# Sequence changes in a minibinder designed against an oxidoreductase

The target is a pyridine nucleotide-disulphide oxidoreductase dimerisation domain-containing protein from Actinomycetota.

Target sequence: MLVSTHYYSDVAYGWALEDTTSFCKLLADRSTRTLVGAHIIGPHASSLIQQLIQGIRYDRTIDEMATGQYYIHPALGEVIENALLGFGAA

Starting binder sequence: GRERTLALIEAFRREVERATGRRLPPRPAVNPAPPPGAEEVRESAQVAEDDPDGFLVEAYKLYADGSVVNTDAQRFRRR

Nothing here is measured experimentally; all structures and binding effects are model predictions.

## 1. L8R

L8R is predicted to be tolerated. Leu8, in the binder's first helix, contacts target Met1 and Leu27. Arginine keeps only the Leu27 contact, perhaps through its aliphatic stem. The starting design remains the parent sequence.

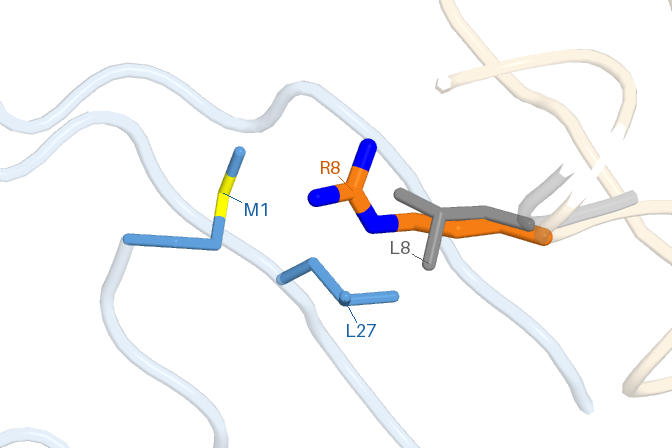
L8R beside target Met1 and Leu27, with the old side chain gray, the new one orange and target residues blue. In every panel, a dashed line is a polar contact in that particular model; a bond that most other predictions lack is treated as absent in the text.

## 2. S44M+V57W+R79E

Computed binding is essentially unchanged by S44M+V57W+R79E, which is not retained. Binder Met44 touches target Ile41 as serine does, but Trp57 loses valine's contact with target Ile53. At the binder's terminus, Glu79 removes a like-charge pairing with target Arg57 but also forfeits a backbone hydrogen bond to it. These effects may offset each other.

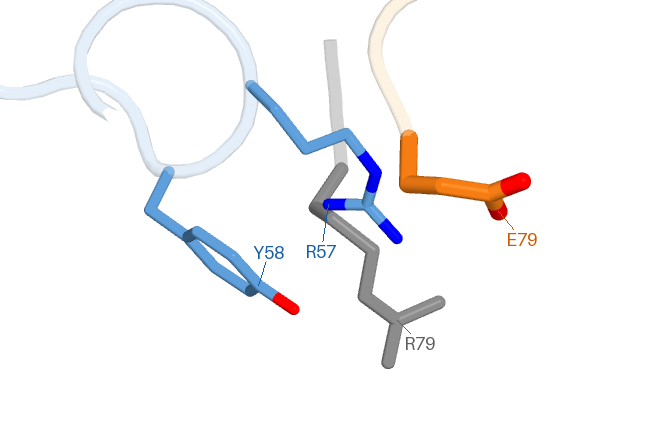
R79E with target Arg57 and Tyr58.

## 3. E43S+F55M+V57E

With E43S+F55M+V57E, computed binding goes down sharply, and the mutant cannot be placed reliably on the target. In the parent sequence, Glu43 hydrogen-bonds to target Gly42 and Ser46, while Phe55 and Val57, on the second strand, meet target Ile56 and Ile53. Shortening Glu43 or putting charge against isoleucine could be costly, but the effects are not separable.

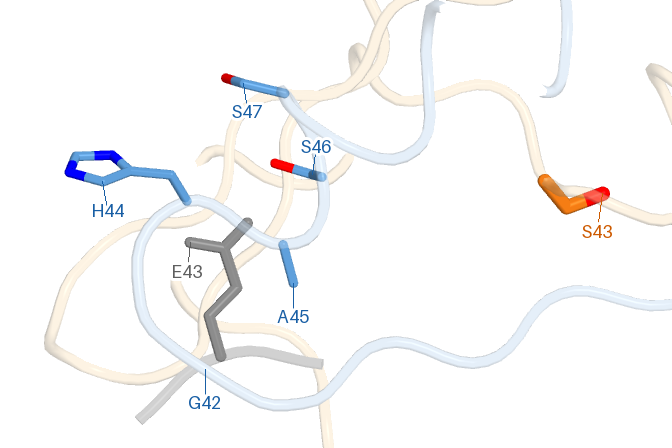
E43S laid onto the earlier design's pose, near target Gly42, His44, Ala45 and Ser46.

## 4. E43D+A45M

E43D+A45M leaves the modelled interaction about as strong and is not adopted. On the binder's first strand, Asp43 preserves the hydrogen bonds to target Gly42 and Ser46, suggesting that a shorter carboxylate suffices. Met45 keeps alanine's backbone pairing with target Ile40 and its packing against target Ala45, Ser46 and Ile49.

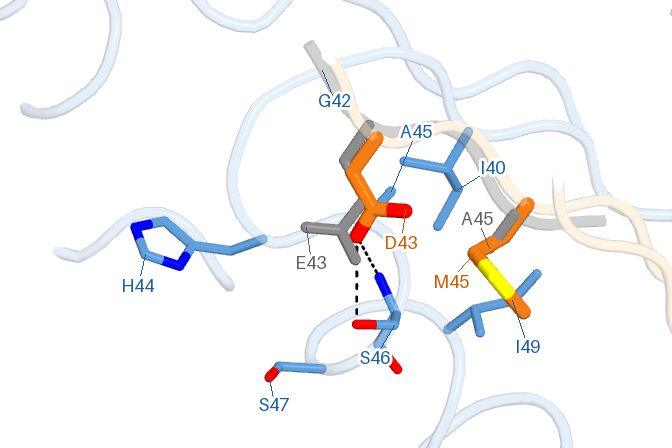
E43D+A45M with target Ile40, Gly42, Ser46 and Ile49.

## 5. E43Y+S44F+Q46E

E43Y+S44F+Q46E is predicted to be damaging, and its binding mode is uncertain. The changes replace the binder's Glu43 carboxylate, enlarge Ser44 beside target Ile41, and charge position 46, where glutamine hydrogen-bonds to target His39. The new rings may crowd the strand pairing, although no single change is isolated.

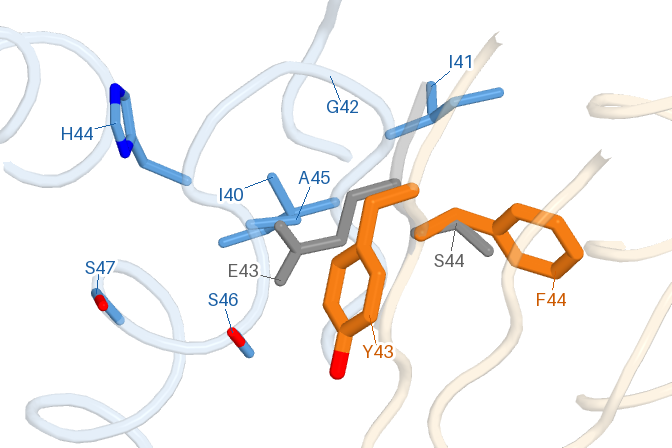
E43Y+S44F near target Ile41, Gly42 and Ser46.

## 6. R4M+A45S+E49N

The mutant R4M+A45S+E49N is predicted to be tolerated, without displacing the parent sequence. Binder Met4 touches target Met1 as arginine does. Ser45 and Asn49 retain backbone pairing with target Ile40 and Val36 and add hydrogen bonds to the target backbone at Ser46 and Leu35, respectively. Packing lost elsewhere may cancel these additions.

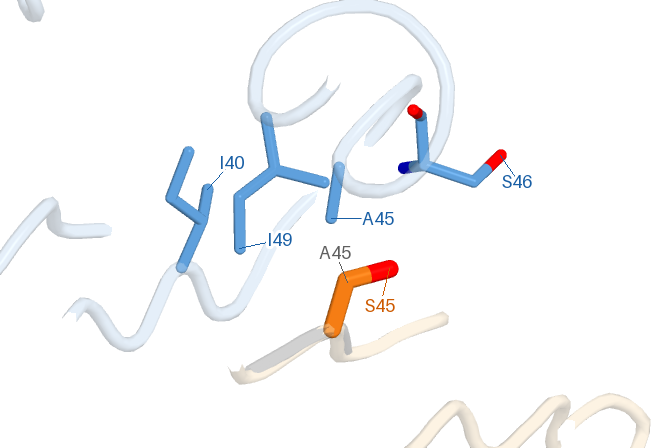
A45S with target Ile40, Ala45, Ser46 and Ile49.

## 7. V16I+A45K+R78N

The modelled interaction gets weaker with V16I+A45K+R78N, and no dependable complex emerges. In the parent sequence, Val16 touches target Ile41, Ala45 lies against target Ile49, and Arg78 forms a salt bridge with target Asp59. Since methionine fits at position 45, lysine's charge is a likelier problem than its length, but removing Arg78 may also matter.

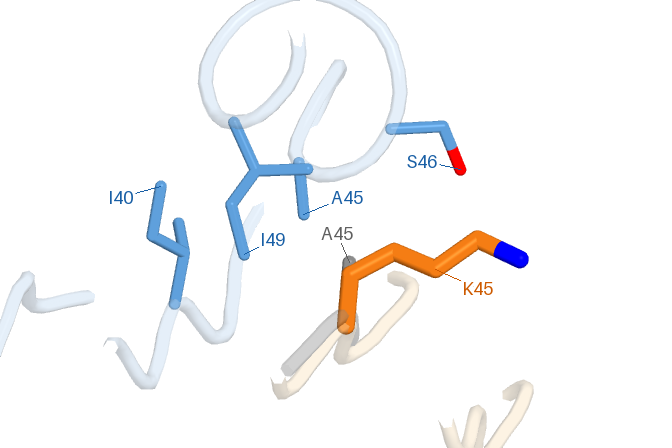
A45K near target Ile40, Ala45, Ser46 and Ile49.

## 8. Q46F

Q46F is predicted to be strongly advantageous and becomes the parent sequence. Binder Phe46 gives up glutamine's hydrogen bond to target His39 but still packs against it. In the binder's helix, Glu15 now hydrogen-bonds to that histidine, and Phe12 reaches target Ala38. The aromatic ring plausibly covers the imidazole better while leaving its polar edge available to Glu15.

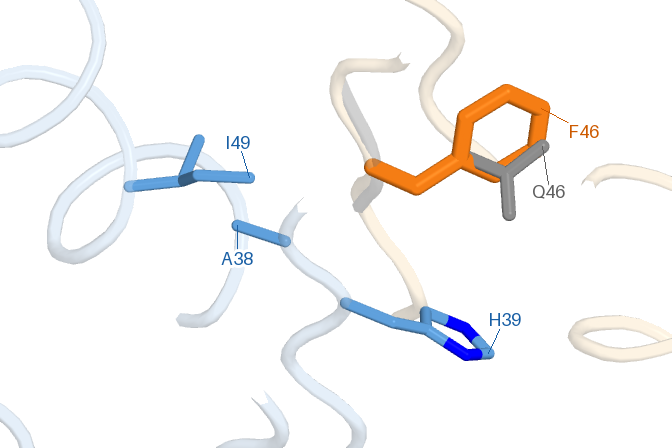
Q46F with target Ala38, His39 and Ile49.

## 9. F46H

Computed binding goes down with F46H, so phenylalanine stays. Binder His46 still touches target His39, but Glu15 loses its hydrogen bond there, and Phe12 leaves target Leu27 and Ala38. A smaller, more polar ring apparently supports the neighbouring helix less well.

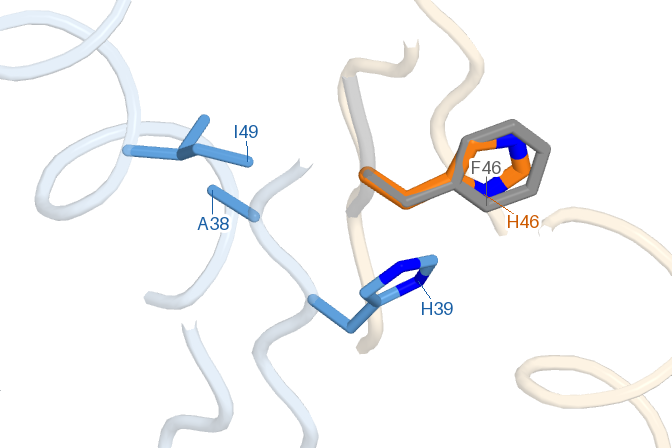
F46H with target Ala38, His39 and Ile49.

## 10. S67T+Q74R

The modelled interaction gets stronger with S67T+Q74R, and both changes enter the parent sequence. Neither position, on the binder's third strand, contacts the target consistently before or after. Binder Arg42 gains a contact with target Pro43, while Val57 loses target Ile53. These shifts do not explain the gain, though threonine's preference for strands might help the fold.

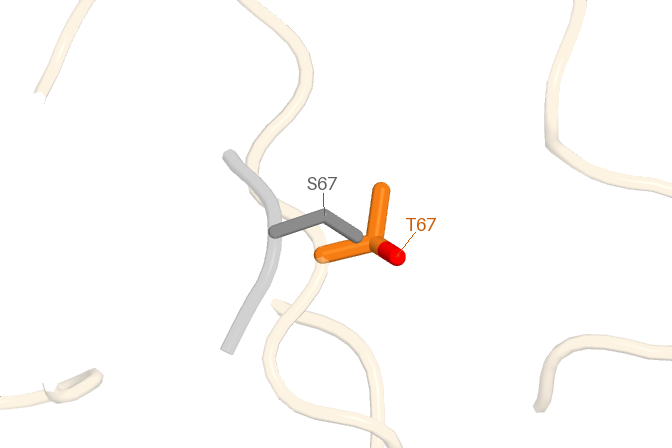
S67T, with no target residue close enough to be drawn.

## 11. E15V+V16I+R42Q

E15V+V16I+R42Q is predicted to be tolerated but is not carried forward. Binder Val15 loses the salt bridge to target Lys25 and the hydrogen bond to target His39, while Ile16, like valine, only grazes the target. Gln42 exchanges arginine's hydrogen bond to target Thr21 for one to the target's Gly42 backbone. Binder Leu8 moves from target Leu27 to Phe23 and Ile41, suggesting a compensating shift of the helix.

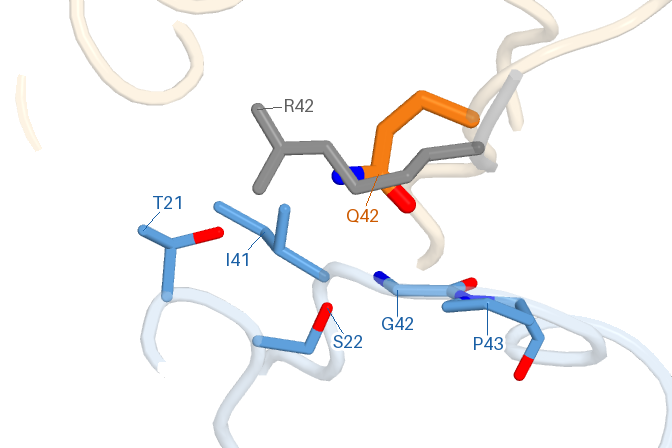
R42Q with target Thr21, Ile41, Gly42 and Pro43.

## 12. F46N+E49L+A73V

For F46N+E49L+A73V, the modelled interaction gets much weaker. Binder Asn46 still touches target His39, Leu49 keeps glutamate's backbone pairing with target Val36, and position 73 remains without a stable contact. Given the F46H result, losing the phenyl ring is the likeliest cause, although the other changes may contribute.

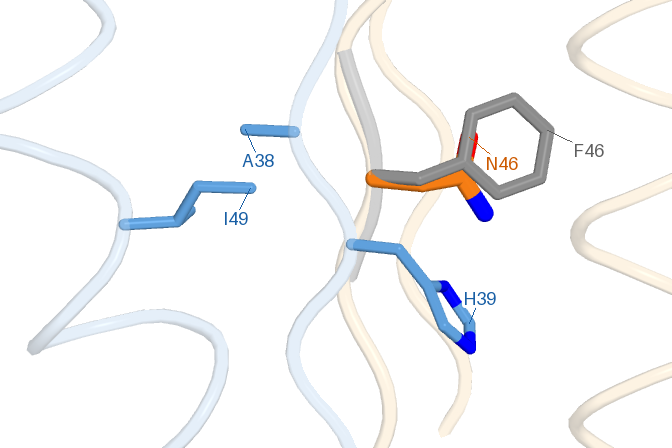
F46N with target Ala38, His39 and Ile49.

## 13. E15S

E15S has little effect on computed binding, and the parent sequence keeps glutamate. Binder Ser15 only brushes target Lys25 and Leu27, giving up the bonds to Lys25 and target His39. New helix contacts, including binder Ile9 with target His39, may compensate. Glu15 thus appears dispensable, which argues against its hydrogen bond being the main benefit of Q46F.

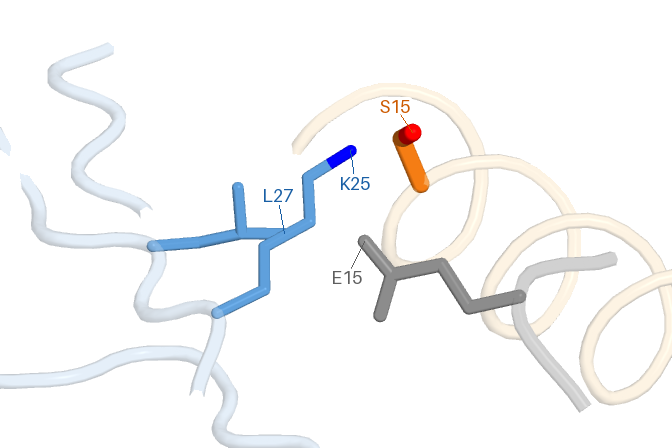
E15S near target Lys25 and Leu27, with the old binder laid onto the new pose.

## 14. V47P

V47P is predicted to be severely damaging, leaving the binder without a credible position on the target. Binder Val47 pairs with the backbone of target Ala38 and packs against target Ile56. Proline lacks an amide hydrogen and distorts strands, so it probably interrupts the sheet shared by the two proteins.

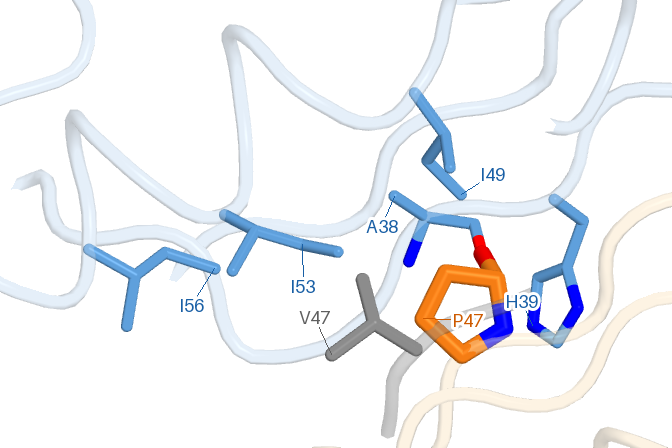
V47P near target Ala38, Ile49, Ile53 and Ile56.

## 15. F12Y+F76R+R78Y

F12Y+F76R+R78Y makes computed binding go down. Binder Phe12 covers target Leu27, Gly37, Ala38 and His39, whereas tyrosine keeps only His39. Arg76 loses phenylalanine's packing on target Ile53, Ile56 and Arg57, and Tyr78 cannot make the salt bridge to target Asp59. Added polarity against nonpolar surfaces may be responsible, but each change removes contacts.

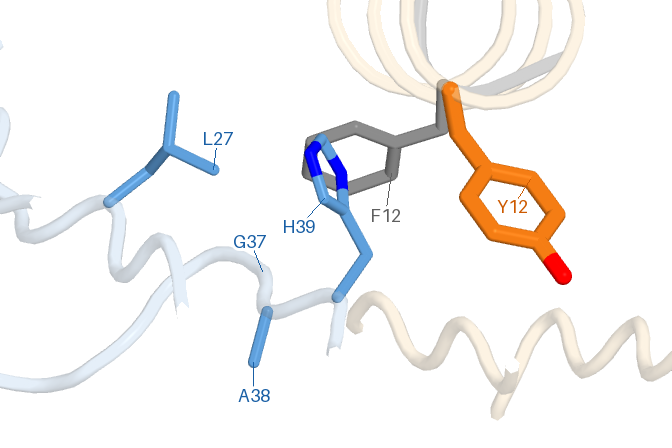
F12Y with target Leu27, Gly37, Ala38 and His39.

## 16. F55Q+F76E

F55Q+F76E is predicted to be damaging. Binder Gln55 only skims target Ile56, on which phenylalanine packs, and Glu76 has no lasting target contact despite the nearby target Arg57. Neither charge tried at position 76 preserves the packing, suggesting that this target helix prefers hydrophobic cover.

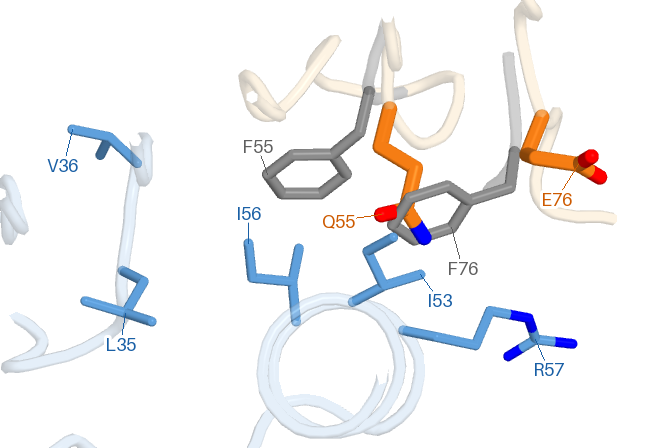
F55Q+F76E with target Ile53, Ile56 and Arg57.

## 17. L8I+V16L+E49D

Computed binding goes up with L8I+V16L+E49D, and the changes are kept. Binder Ile8 retains target Leu27 and adds Val36, while Leu16 settles against target Ile41, which valine scarcely reaches. Asp49 maintains backbone pairing with target Val36 and also touches target Ile56. Closer packing is a plausible explanation, though no change can be credited individually.

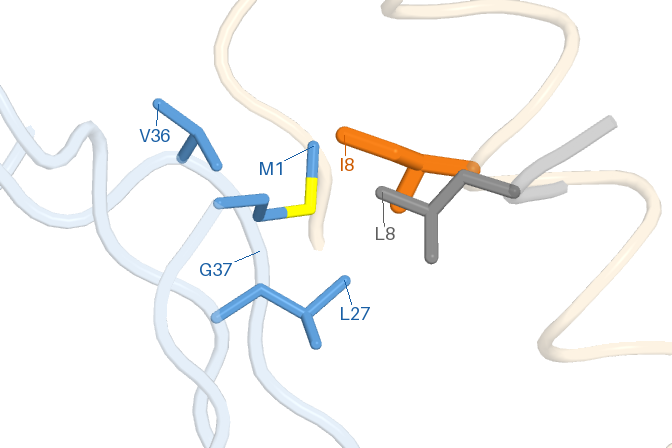
L8I with target Met1, Leu27, Val36 and Gly37.

## Final design and target preferences

The best design is mutant 17, which carries L8I+V16L+Q46F+E49D+S67T+Q74R. Its interface is modelled with confidence, and its predicted binding is far stronger than the starting design's.

Final binder sequence: GRERTLAIIEAFRRELERATGRRLPPRPAVNPAPPPGAEEVRESAFVADDDPDGFLVEAYKLYADGTVVNTDARRFRRR

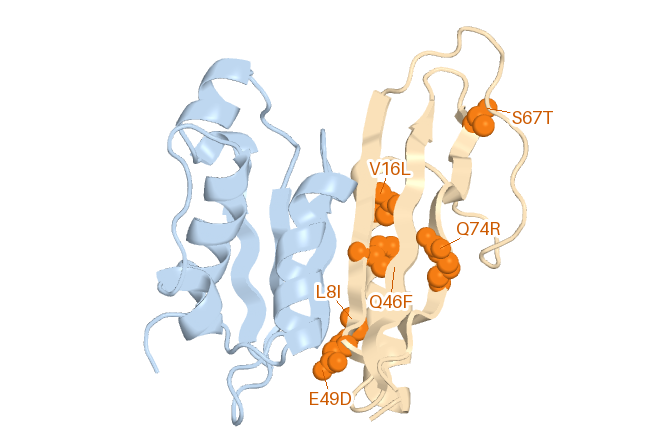
The final complex, with the target pale blue, the binder pale orange and side chains that differ from the start as orange spheres.

The predictions favor an unbroken binder strand whose positions 43, 45, 47 and 49 pair with the backbone of target Gly42, Ile40, Ala38 and Val36. Position 43 suits a carboxylate near target Ser46, position 45 accepts alanine, serine or methionine, and position 47 suits valine, with proline to be avoided. The clearest side-chain preference is phenylalanine at 46, against target His39, over glutamine or histidine.

Around this strand, the predictions favor hydrophobic packing: binder Ile8, Phe12 and Leu16 over the target's sheet, and Phe55 and Phe76 against the helix bearing target Ile53, Ile56 and Arg57. Binder Arg78 complements target Asp59, whereas the Glu15 salt bridge appears optional. Polar replacements for these phenylalanines, lysine at 45 and loss of the carboxylate at 43 are best avoided, although that evidence comes from combined changes.